# Nanobody replacements on a basic, strand-rich face of a bacterial dehydratase

The most distinctive feature of this site is a lysine on one of its strands, which two different loops of the binder reach at once. It belongs to a bacterial 3-hydroxyacyl-[acyl-carrier-protein] dehydratase, an enzyme of fatty acid synthesis, and the binder is a nanobody. The structures and the binding effects described here are all computed, and only experiments could confirm them.

Target sequence: MSDITATLPHRFPFLFVDRVTESEPGKFARGYKNVSHNEWFFSGHFPNDPIMPGLLIAEAMAQMGAFAVSTSFGGGLLVSVKDLQFKASVKPGDRLDLSFEIISERGPFLTGKGVATVDGKLVARADEMLIFRQPK

Starting nanobody: QVQLQESGGGLVQAGGSLRLSCAVSGIEVDVYTMYWYRQAPGKQRELVAIIRSLGSTKYADSAKGRFTISRDNTKNTVYLQMDNLKPEDTAVYYCNAKFVDNEYWGQGTQVTVSS

Backbone model:
């Protein structure tokens, strides 16, 4: 927790990583977001059927990428995503487990594979996420 | 239901080869980190090889140059090719899958290398 806001520029209501549990610089990072009943997006998505928006799951996977890199950077802008799939819904009370594995780091560009699971079961995957890393 | 099922073990002469398979269901072999471990009678279970989600591999010193971990994502299966086998490779070989807080083990397959 102490390193989350030192690494990511994101803040409430758009910070979607609560903890990093394992990382190897230049290779991967893993962690999670607790998805509580109090999340702001459930009131509108959807009032009688609360489901975490799929694109916010994708954002969470991309944010995990900041913890996988060899060298810290400032903000990251998601440029493109290949083969993004949503396999199951994420609901209030779930722990959203996140993994980002680096494919390449070249200049300001970072590419990696994003995965999200709940209770070990795949809820989302993105086979290639391209992120442009802004200077600090 | 997650299942890891090893096969391909057996009796082999020293210097021979075996290919172990781990058929996986309920999880994806290209999402989880996949491991081979072994345990000889009276000894602690030891790591043999790792294959990570993107395909990078690592080997224990005792396995380097002789063993190769690989996978077939379409069959959801992990392999351990074991060449130039020695009597000290005799053990039960286990397939293991780990992702964050989730970990699964197979039942193991016996490899016996005779002199």
């Amino acid at each position: 927790m102490s390193d989350i806001t030192a690494t990511l520029p994101h803040r409430f209501p758009f910070l979607f990583v609560d903890r990093v549990t394992e990382s190897e610089p230049g290779k991967f990072a893993r962690g999670y977001k607790n998805v509580s009943h109090n999340e702001w997006f459930f009131s509108g998505h959807f009032p009688n059927d609360p489901i975490m928006p799929g694109l916010l799951i994708a954002e969470a996977m991309a944010q995990m990428g900041a913890f996988a890199v060899s060298t810290s950077f400032g903000g990251g802008l998601l440029v493109s995503v290949k083969d993004l799939q949503f396999k199951a819904s994420v609901k209030p009370g779930d722990r959203l487990d996140l993994s980002f594995e680096i494919i390449s780091e070249r200049g300001p560009f970072l590419t990696g594979k994003g995965v999200a699971t709940v209770d070990g079961k795949l809820v989302a995957r993105a086979d290639e996420m391209l992120i442009f890393r802004q200077p600090k | 239901q997650v299942q890891l099922q090893e096969s391909g073990g057996g009796l082999v002469q020293a210097g021979g080869s075996l290919r172990l398979s781990c058929a996986v269901s309920g999880i994806e072999v290209d999402v989880y980190t996949m491991y081979w471990y072994r345990q000889a009678p009276g000894k602690q279970r030891e790591l043999v090889a790792i294959i990570r989600s993107l395909g990078s591999t690592k080997y224990a010193d005792s396995a380097k140059g002789r063993f190769t971990i690989s996978r077939d994502n379409t069959k959801n299966t992990v392999y351990l090719q074991m060449d130039n086998l020695k009597p000290e490779d005799t053990a039960v070989y286990y397939c293991n899958a780990k992702f964050v807080d989730n970990e699964y083990w197979g039942q193991g397959t016996q490899v016996t290398v005779s002199s």

Residues are numbered sequentially along each chain, not by an antibody scheme. The lysine is the target's Lys113. Around it lie more basic residues (Arg30, Arg95, Arg125), some acidic ones (Asp97, Glu101) and greasy patches at Ile103, Val115 and Leu122.

In the starting model, CDR1 of the binder brings Asp30, which forms salt bridges with Lys113 and Arg125, along with Val31, Tyr32 and Thr33. CDR2 brings Ser53 and Leu54 to Glu101 and Lys113. CDR3 brings Phe99, Val100, Asp101 and Asn102, with Asp101 paired to the target's Arg95. This design is the first parent.

## L54Y + V100P

This candidate puts tyrosine in CDR2 and proline in CDR3. Per the model, L54Y + V100P probably impairs recognition of the target severely, so the parent stays. In the parent, Leu54 lies against Glu101, Ile103 and Lys113, while Val100 touches Arg30 and Asp97. The candidate has no reliably modelled pose. Tyrosine's bulk and proline's rigidity are both plausible culprits, and the pair cannot be separated.

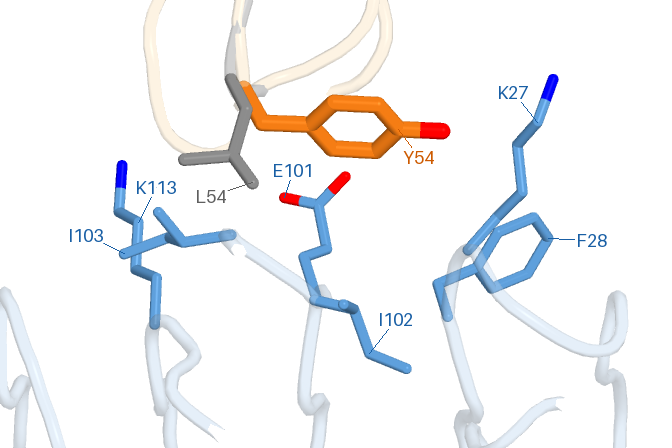
L54Y laid onto the parent's pose, with the old side chain gray, the new one orange, and target residues including Glu101, Ile103 and Lys113 blue. These views use one predicted model apiece and draw its polar contacts as dashes; some don't hold up in repeat predictions, and the text doesn't count them.

## V31P

Here proline replaces a CDR1 valine. The V31P variant's predicted grip on the target is looser than before, and the parent is kept. Val31 rests against the target's Val115, one greasy side chain on another. The model finds no trustworthy placement for Pro31. Proline restricts the backbone, which may disturb a loop whose neighbors also make contacts.

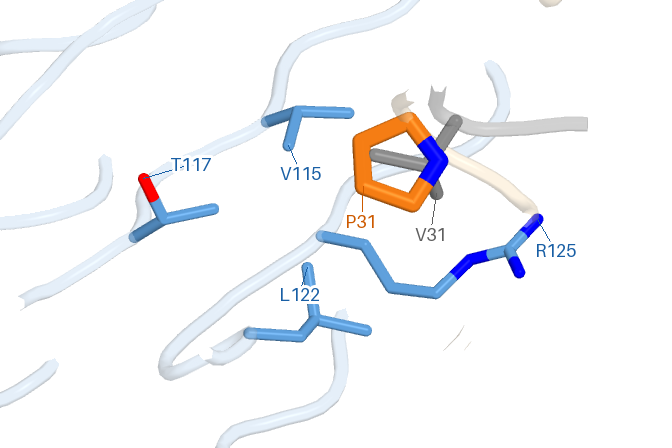
Close-up of V31P beside the target's Val115, Thr117, Leu122 and Arg125.

## D101R

This replacement reverses a charge in CDR3. Put simply, D101R is predicted to make this binder stick to the target about as well as before, so it is not carried forward. Asp101 forms a salt bridge with the target's Arg95. Arg101 gives that up and lies along Arg95 instead, despite the matching charges. Contact along the longer side chain may offset the lost pairing.

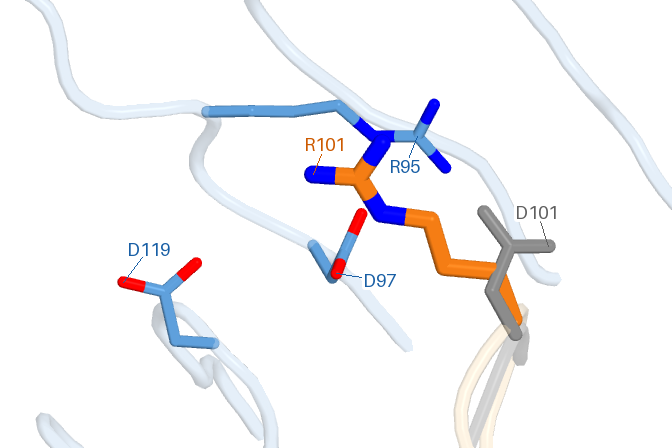
Close-up of D101R with the target's Arg95, Asp97 and Asp119.

## I27V + L54M

Two conservative replacements come together, one in CDR1 and one in CDR2. Our model estimates that I27V + L54M greatly diminishes binding, and the parent stays. Ile27 only grazes Gly120 of the target, whereas Leu54 has its fuller contact with Glu101, Ile103 and Lys113. Neither new residue has a dependable modelled position. Such mild chemistry does not obviously account for so large a predicted loss, and nothing here shows which replacement is responsible.

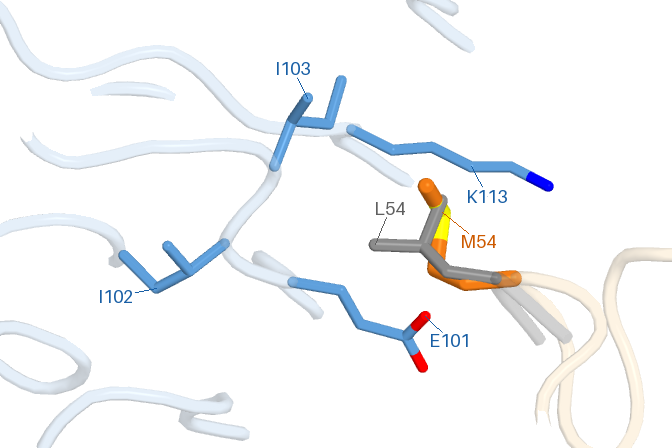
Close-up of L54M near the target's Glu101, Ile102, Ile103 and Lys113.

## E28T

Threonine takes the place of a CDR1 glutamate. Per the model, E28T probably impairs recognition of the target, and the parent is retained. Glu28 has only a marginal contact with the target's Leu122, and the model does not place Thr28 with confidence. One possible reason is the loss of a negative charge facing a largely basic surface, though the parent's contacts show no salt bridge here.

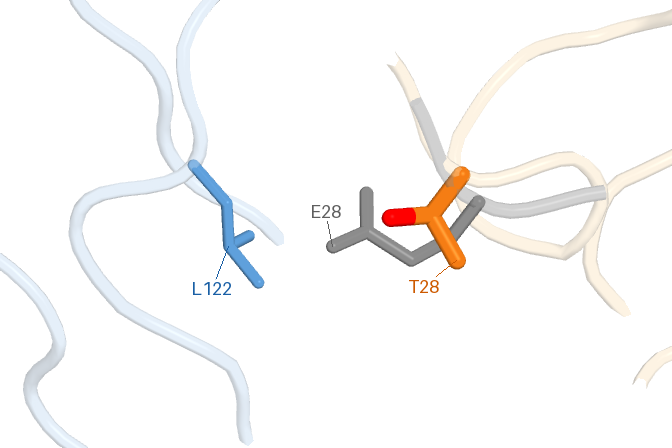
Close-up of E28T next to the target's Leu122.

## L54M + V100H

Methionine returns at position 54, now alongside histidine in CDR3. The L54M + V100H variant's predicted grip on the target is no tighter or looser than before, to within a small margin, so the parent remains. Met54 keeps Glu101 and Lys113 but loses Ile103. His100 keeps Arg30 and Asp97, adds Gly31, and hydrogen-bonds to the backbone of Leu98. The polar gain may balance the greasy loss. Methionine at 54 is therefore tolerated in this pairing, which makes I27V a suspect in the earlier one without proving it.

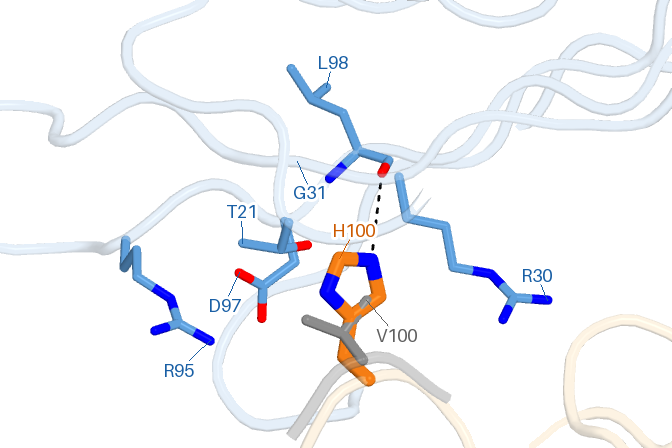
Close-up of V100H among the target's Arg30, Gly31, Asp97 and Leu98.

## L54R + N102Y

This candidate places arginine in CDR2 and tyrosine in CDR3. Put simply, L54R + N102Y is predicted to make this binder stick to the target far less tightly, and the parent stays. Leu54 has its contacts around Lys113, and the side chain of Asn102 hydrogen-bonds to the backbone of Gly120. No convincing pose emerges for the candidate. Arginine would bring positive charge toward Lys113, and tyrosine is much larger than asparagine; either could contribute.

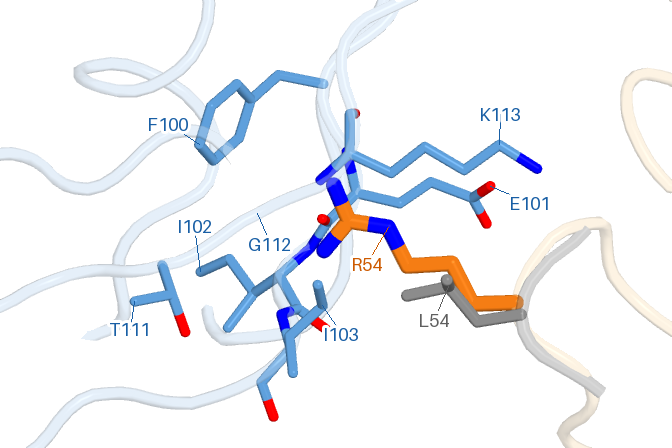
L54R laid onto the parent's pose, with target residues including Glu101, Ile103 and Lys113.

## F99M

A flexible methionine replaces an aromatic ring in CDR3. Our model estimates that F99M diminishes binding, so the parent is unchanged. Phe99 covers the target's Ser99, Val115 and Thr117. Met99 is greasy too, but its position cannot be modelled reliably. Its greater flexibility may make it harder to hold in one place.

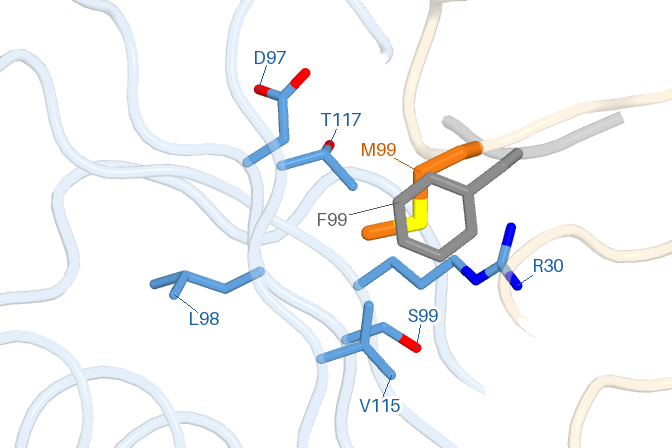
Close-up of F99M with target residues including Ser99, Val115 and Thr117.

## D30I + R52K

One replacement removes a CDR1 acid; the other swaps one basic residue for another in CDR2. Per the model, D30I + R52K probably impairs recognition of the target severely, and the parent is kept. Asp30 forms salt bridges with Lys113 and Arg125, and its backbone also hydrogen-bonds to Lys113. Arg52 merely skims Phe28 and Glu101. The candidate's pose is not reliable. Isoleucine cannot form those salt bridges, a likely cause, although R52K is not tested alone.

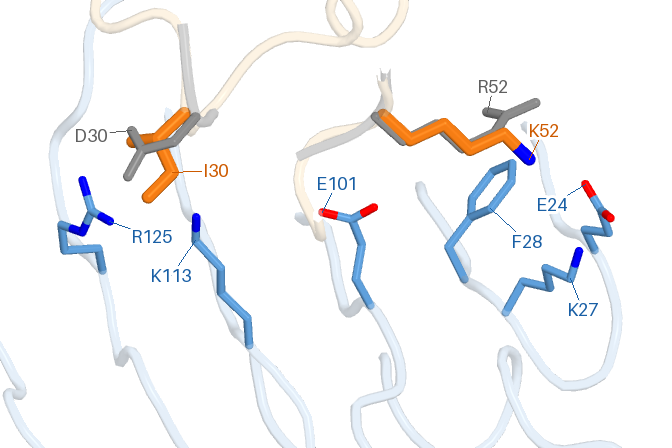
D30I and R52K laid onto the parent's pose, with target residues including Glu101, Lys113 and Arg125.

## R52N + S53G

Two neighbors in CDR2 become smaller. The R52N + S53G variant's predicted grip on the target is tighter than before, and this candidate becomes the parent. Asn52 retains a slight contact with Glu101. Ser53 had hydrogen bonds to Glu101 and Lys113, while Gly53 has one from its backbone to Lys113. Less bulk may let the loop sit better, but the contacts do not clearly explain the gain, and the two replacements share it.

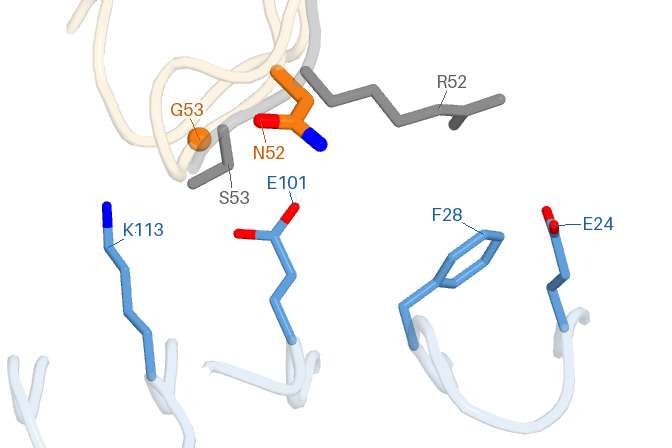
Close-up of R52N and S53G by the target's Glu101 and Lys113.

## L54I + D101R

The charge reversal in CDR3 returns, joined by isoleucine in CDR2. Put simply, L54I + D101R is predicted to make this binder stick to the target more tightly, and it becomes the new parent. Ile54 stays against Ile103 and Lys113. Arg101 again lies along Arg95, and now also forms a salt bridge with Asp97, which may help offset the like charge nearby. D101R alone looked neutral in the starting design, but the background has since changed, so the credit remains shared.

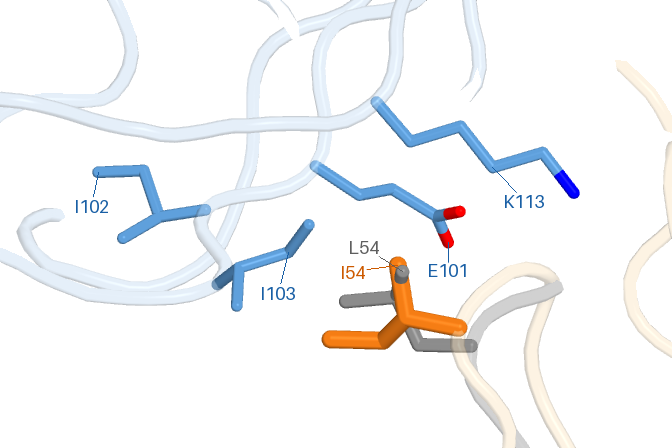
Close-up of L54I with the target's Glu101, Ile102, Ile103 and Lys113.

## E28K

Lysine replaces the CDR1 glutamate. Our model estimates that E28K diminishes binding, so the parent stays. Glu28 rests against Leu122 in this parent, while Lys28 keeps no lasting contact with the target. Positive charge is an awkward fit for a surface already rich in lysine and arginine, which may be why.

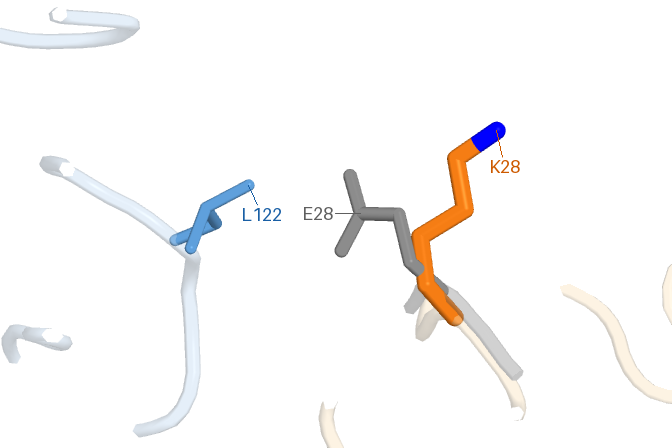
Close-up of E28K near the target's Leu122.

## G53S

This candidate restores serine in CDR2 while keeping Asn52. Per the model, G53S probably leaves recognition of the target about intact, and the parent is retained. Gly53 hydrogen-bonds through its backbone to Glu101 and Lys113. Ser53 keeps the backbone bond to Lys113 and lays its side chain against that residue, which may make up for losing Glu101.

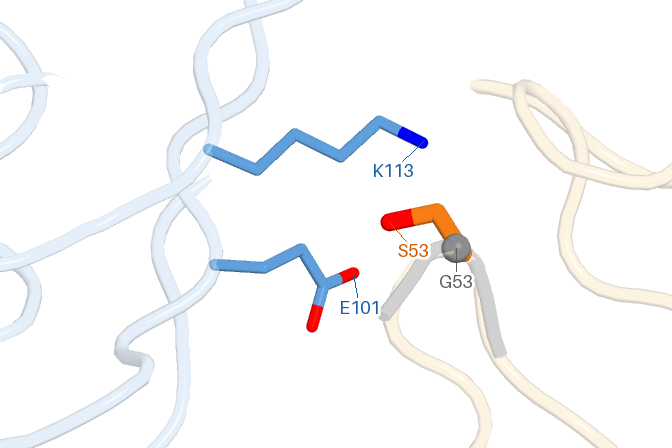
Close-up of G53S with the target's Glu101 and Lys113.

## D30T + Y104G

Threonine replaces the CDR1 acid, and glycine replaces a CDR3 tyrosine. The D30T + Y104G variant's predicted grip on the target is much looser than before, and the parent stays. Asp30 still pairs with Lys113 and Arg125 in the parent; Tyr104 brushes Asp119 and Gly120. The model cannot settle the candidate's pose. Threonine has no charge to offer the two basic residues, but losing the tyrosine ring may matter as well.

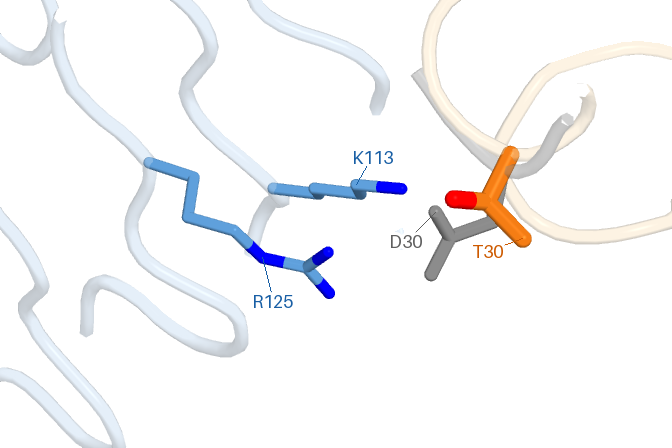
Close-up of D30T beside the target's Lys113 and Arg125.

## V31A

The CDR1 valine is trimmed to alanine. Put simply, V31A is predicted to make this binder stick to the target far less tightly, leaving the parent in place. Val31 lies against Leu122, whereas Ala31 touches Val115. Elsewhere, Glu28 gains salt bridges with Lys87 and Arg125, and Phe99 reaches Leu98. Alanine offers less greasy surface, but the contacts do not explain so large a loss.

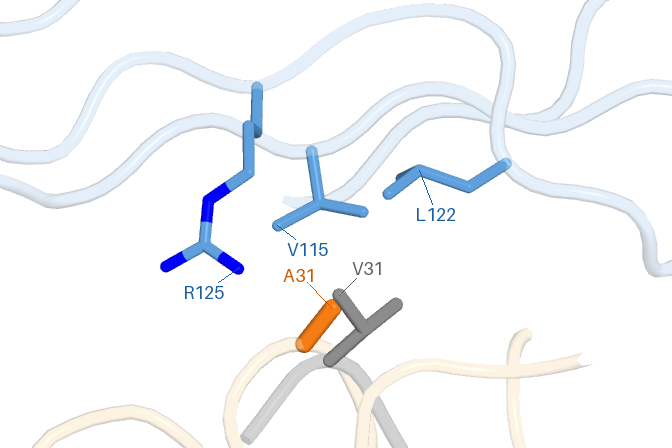
Close-up of V31A with the target's Val115, Leu122 and Arg125.

## F99L

Leucine replaces the CDR3 phenylalanine. Our model estimates that F99L boosts binding, and the candidate is carried forward. Phe99 touches Asp97, Ser99, Val115 and Thr117; Leu99 instead lies against Arg30. Glu28 also loses its contact with Leu122. On contacts alone this looks like a retreat, so the predicted gain remains unexplained.

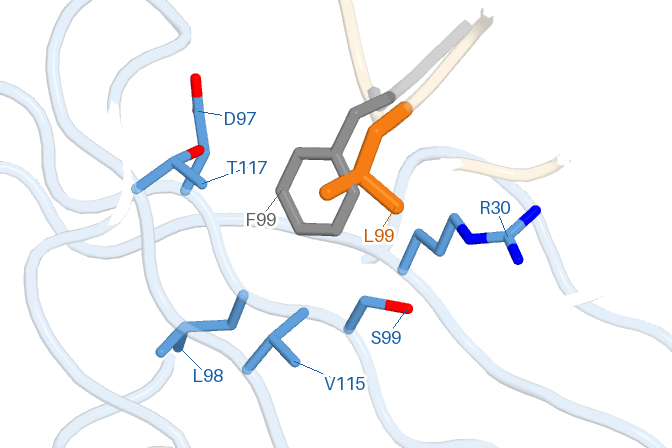
Close-up of F99L with target residues including Arg30, Asp97, Val115 and Thr117.

## The final design

The F99L candidate is the overall best. It combines R52N, S53G, L54I, F99L and D101R, and is predicted to bind far better than the starting nanobody, with a confidently modelled interface.

Final nanobody: QVQLQESGGGLVQAGGSLRLSCAVSGIEVDVYTMYWYRQAPGKQRELVAIINGIGSTKYADSAKGRFTISRDNTKNTVYLQMDNLKPEDTAVYYCNAKLVRNEYWGQGTQVTVSS

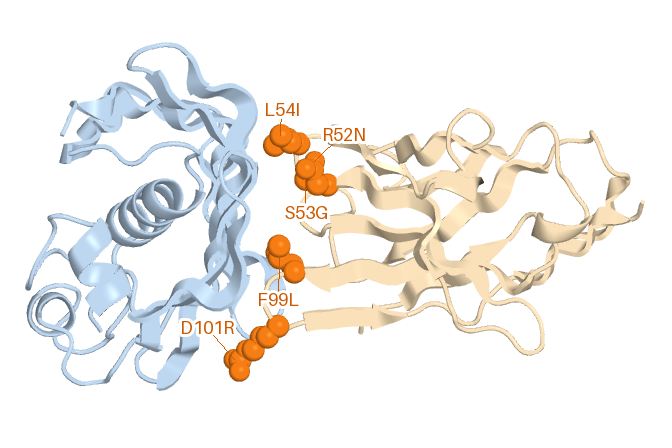
The whole final complex, with the target pale blue, the binder pale orange, and the side chains that differ from the start shown as orange spheres.

## What this target wants from a binder

The predictions favor an acid at position 30, facing Lys113 and Arg125. Both candidates without it fare much worse, though each carries a second replacement. Glutamate at 28 also looks worth keeping, since both threonine and lysine are predicted to weaken binding.

Position 31 favors valine against the greasy Val115 and Leu122; proline and alanine both lose ground. Position 54 suits a mid-sized greasy side chain near Ile103 and Lys113. Isoleucine appears in the best design and methionine is tolerated in one pairing, while tyrosine and arginine appear only in candidates that fail badly in the model.

At 52 and 53, asparagine with glycine is favored over the original arginine and serine. Serine at 53 does about as well once Asn52 is present, hinting that position 52 matters more.

In CDR3, position 99 favors leucine over phenylalanine, while methionine did poorly in the earlier background. Position 101 accepts either charge, because the target offers both Arg95 and Asp97. Asn102 is best left to hold the backbone of Gly120, and valine at 100 is a safe choice, with histidine tolerated in its one pairing. Proline is best avoided at 31 and is doubtful at 100.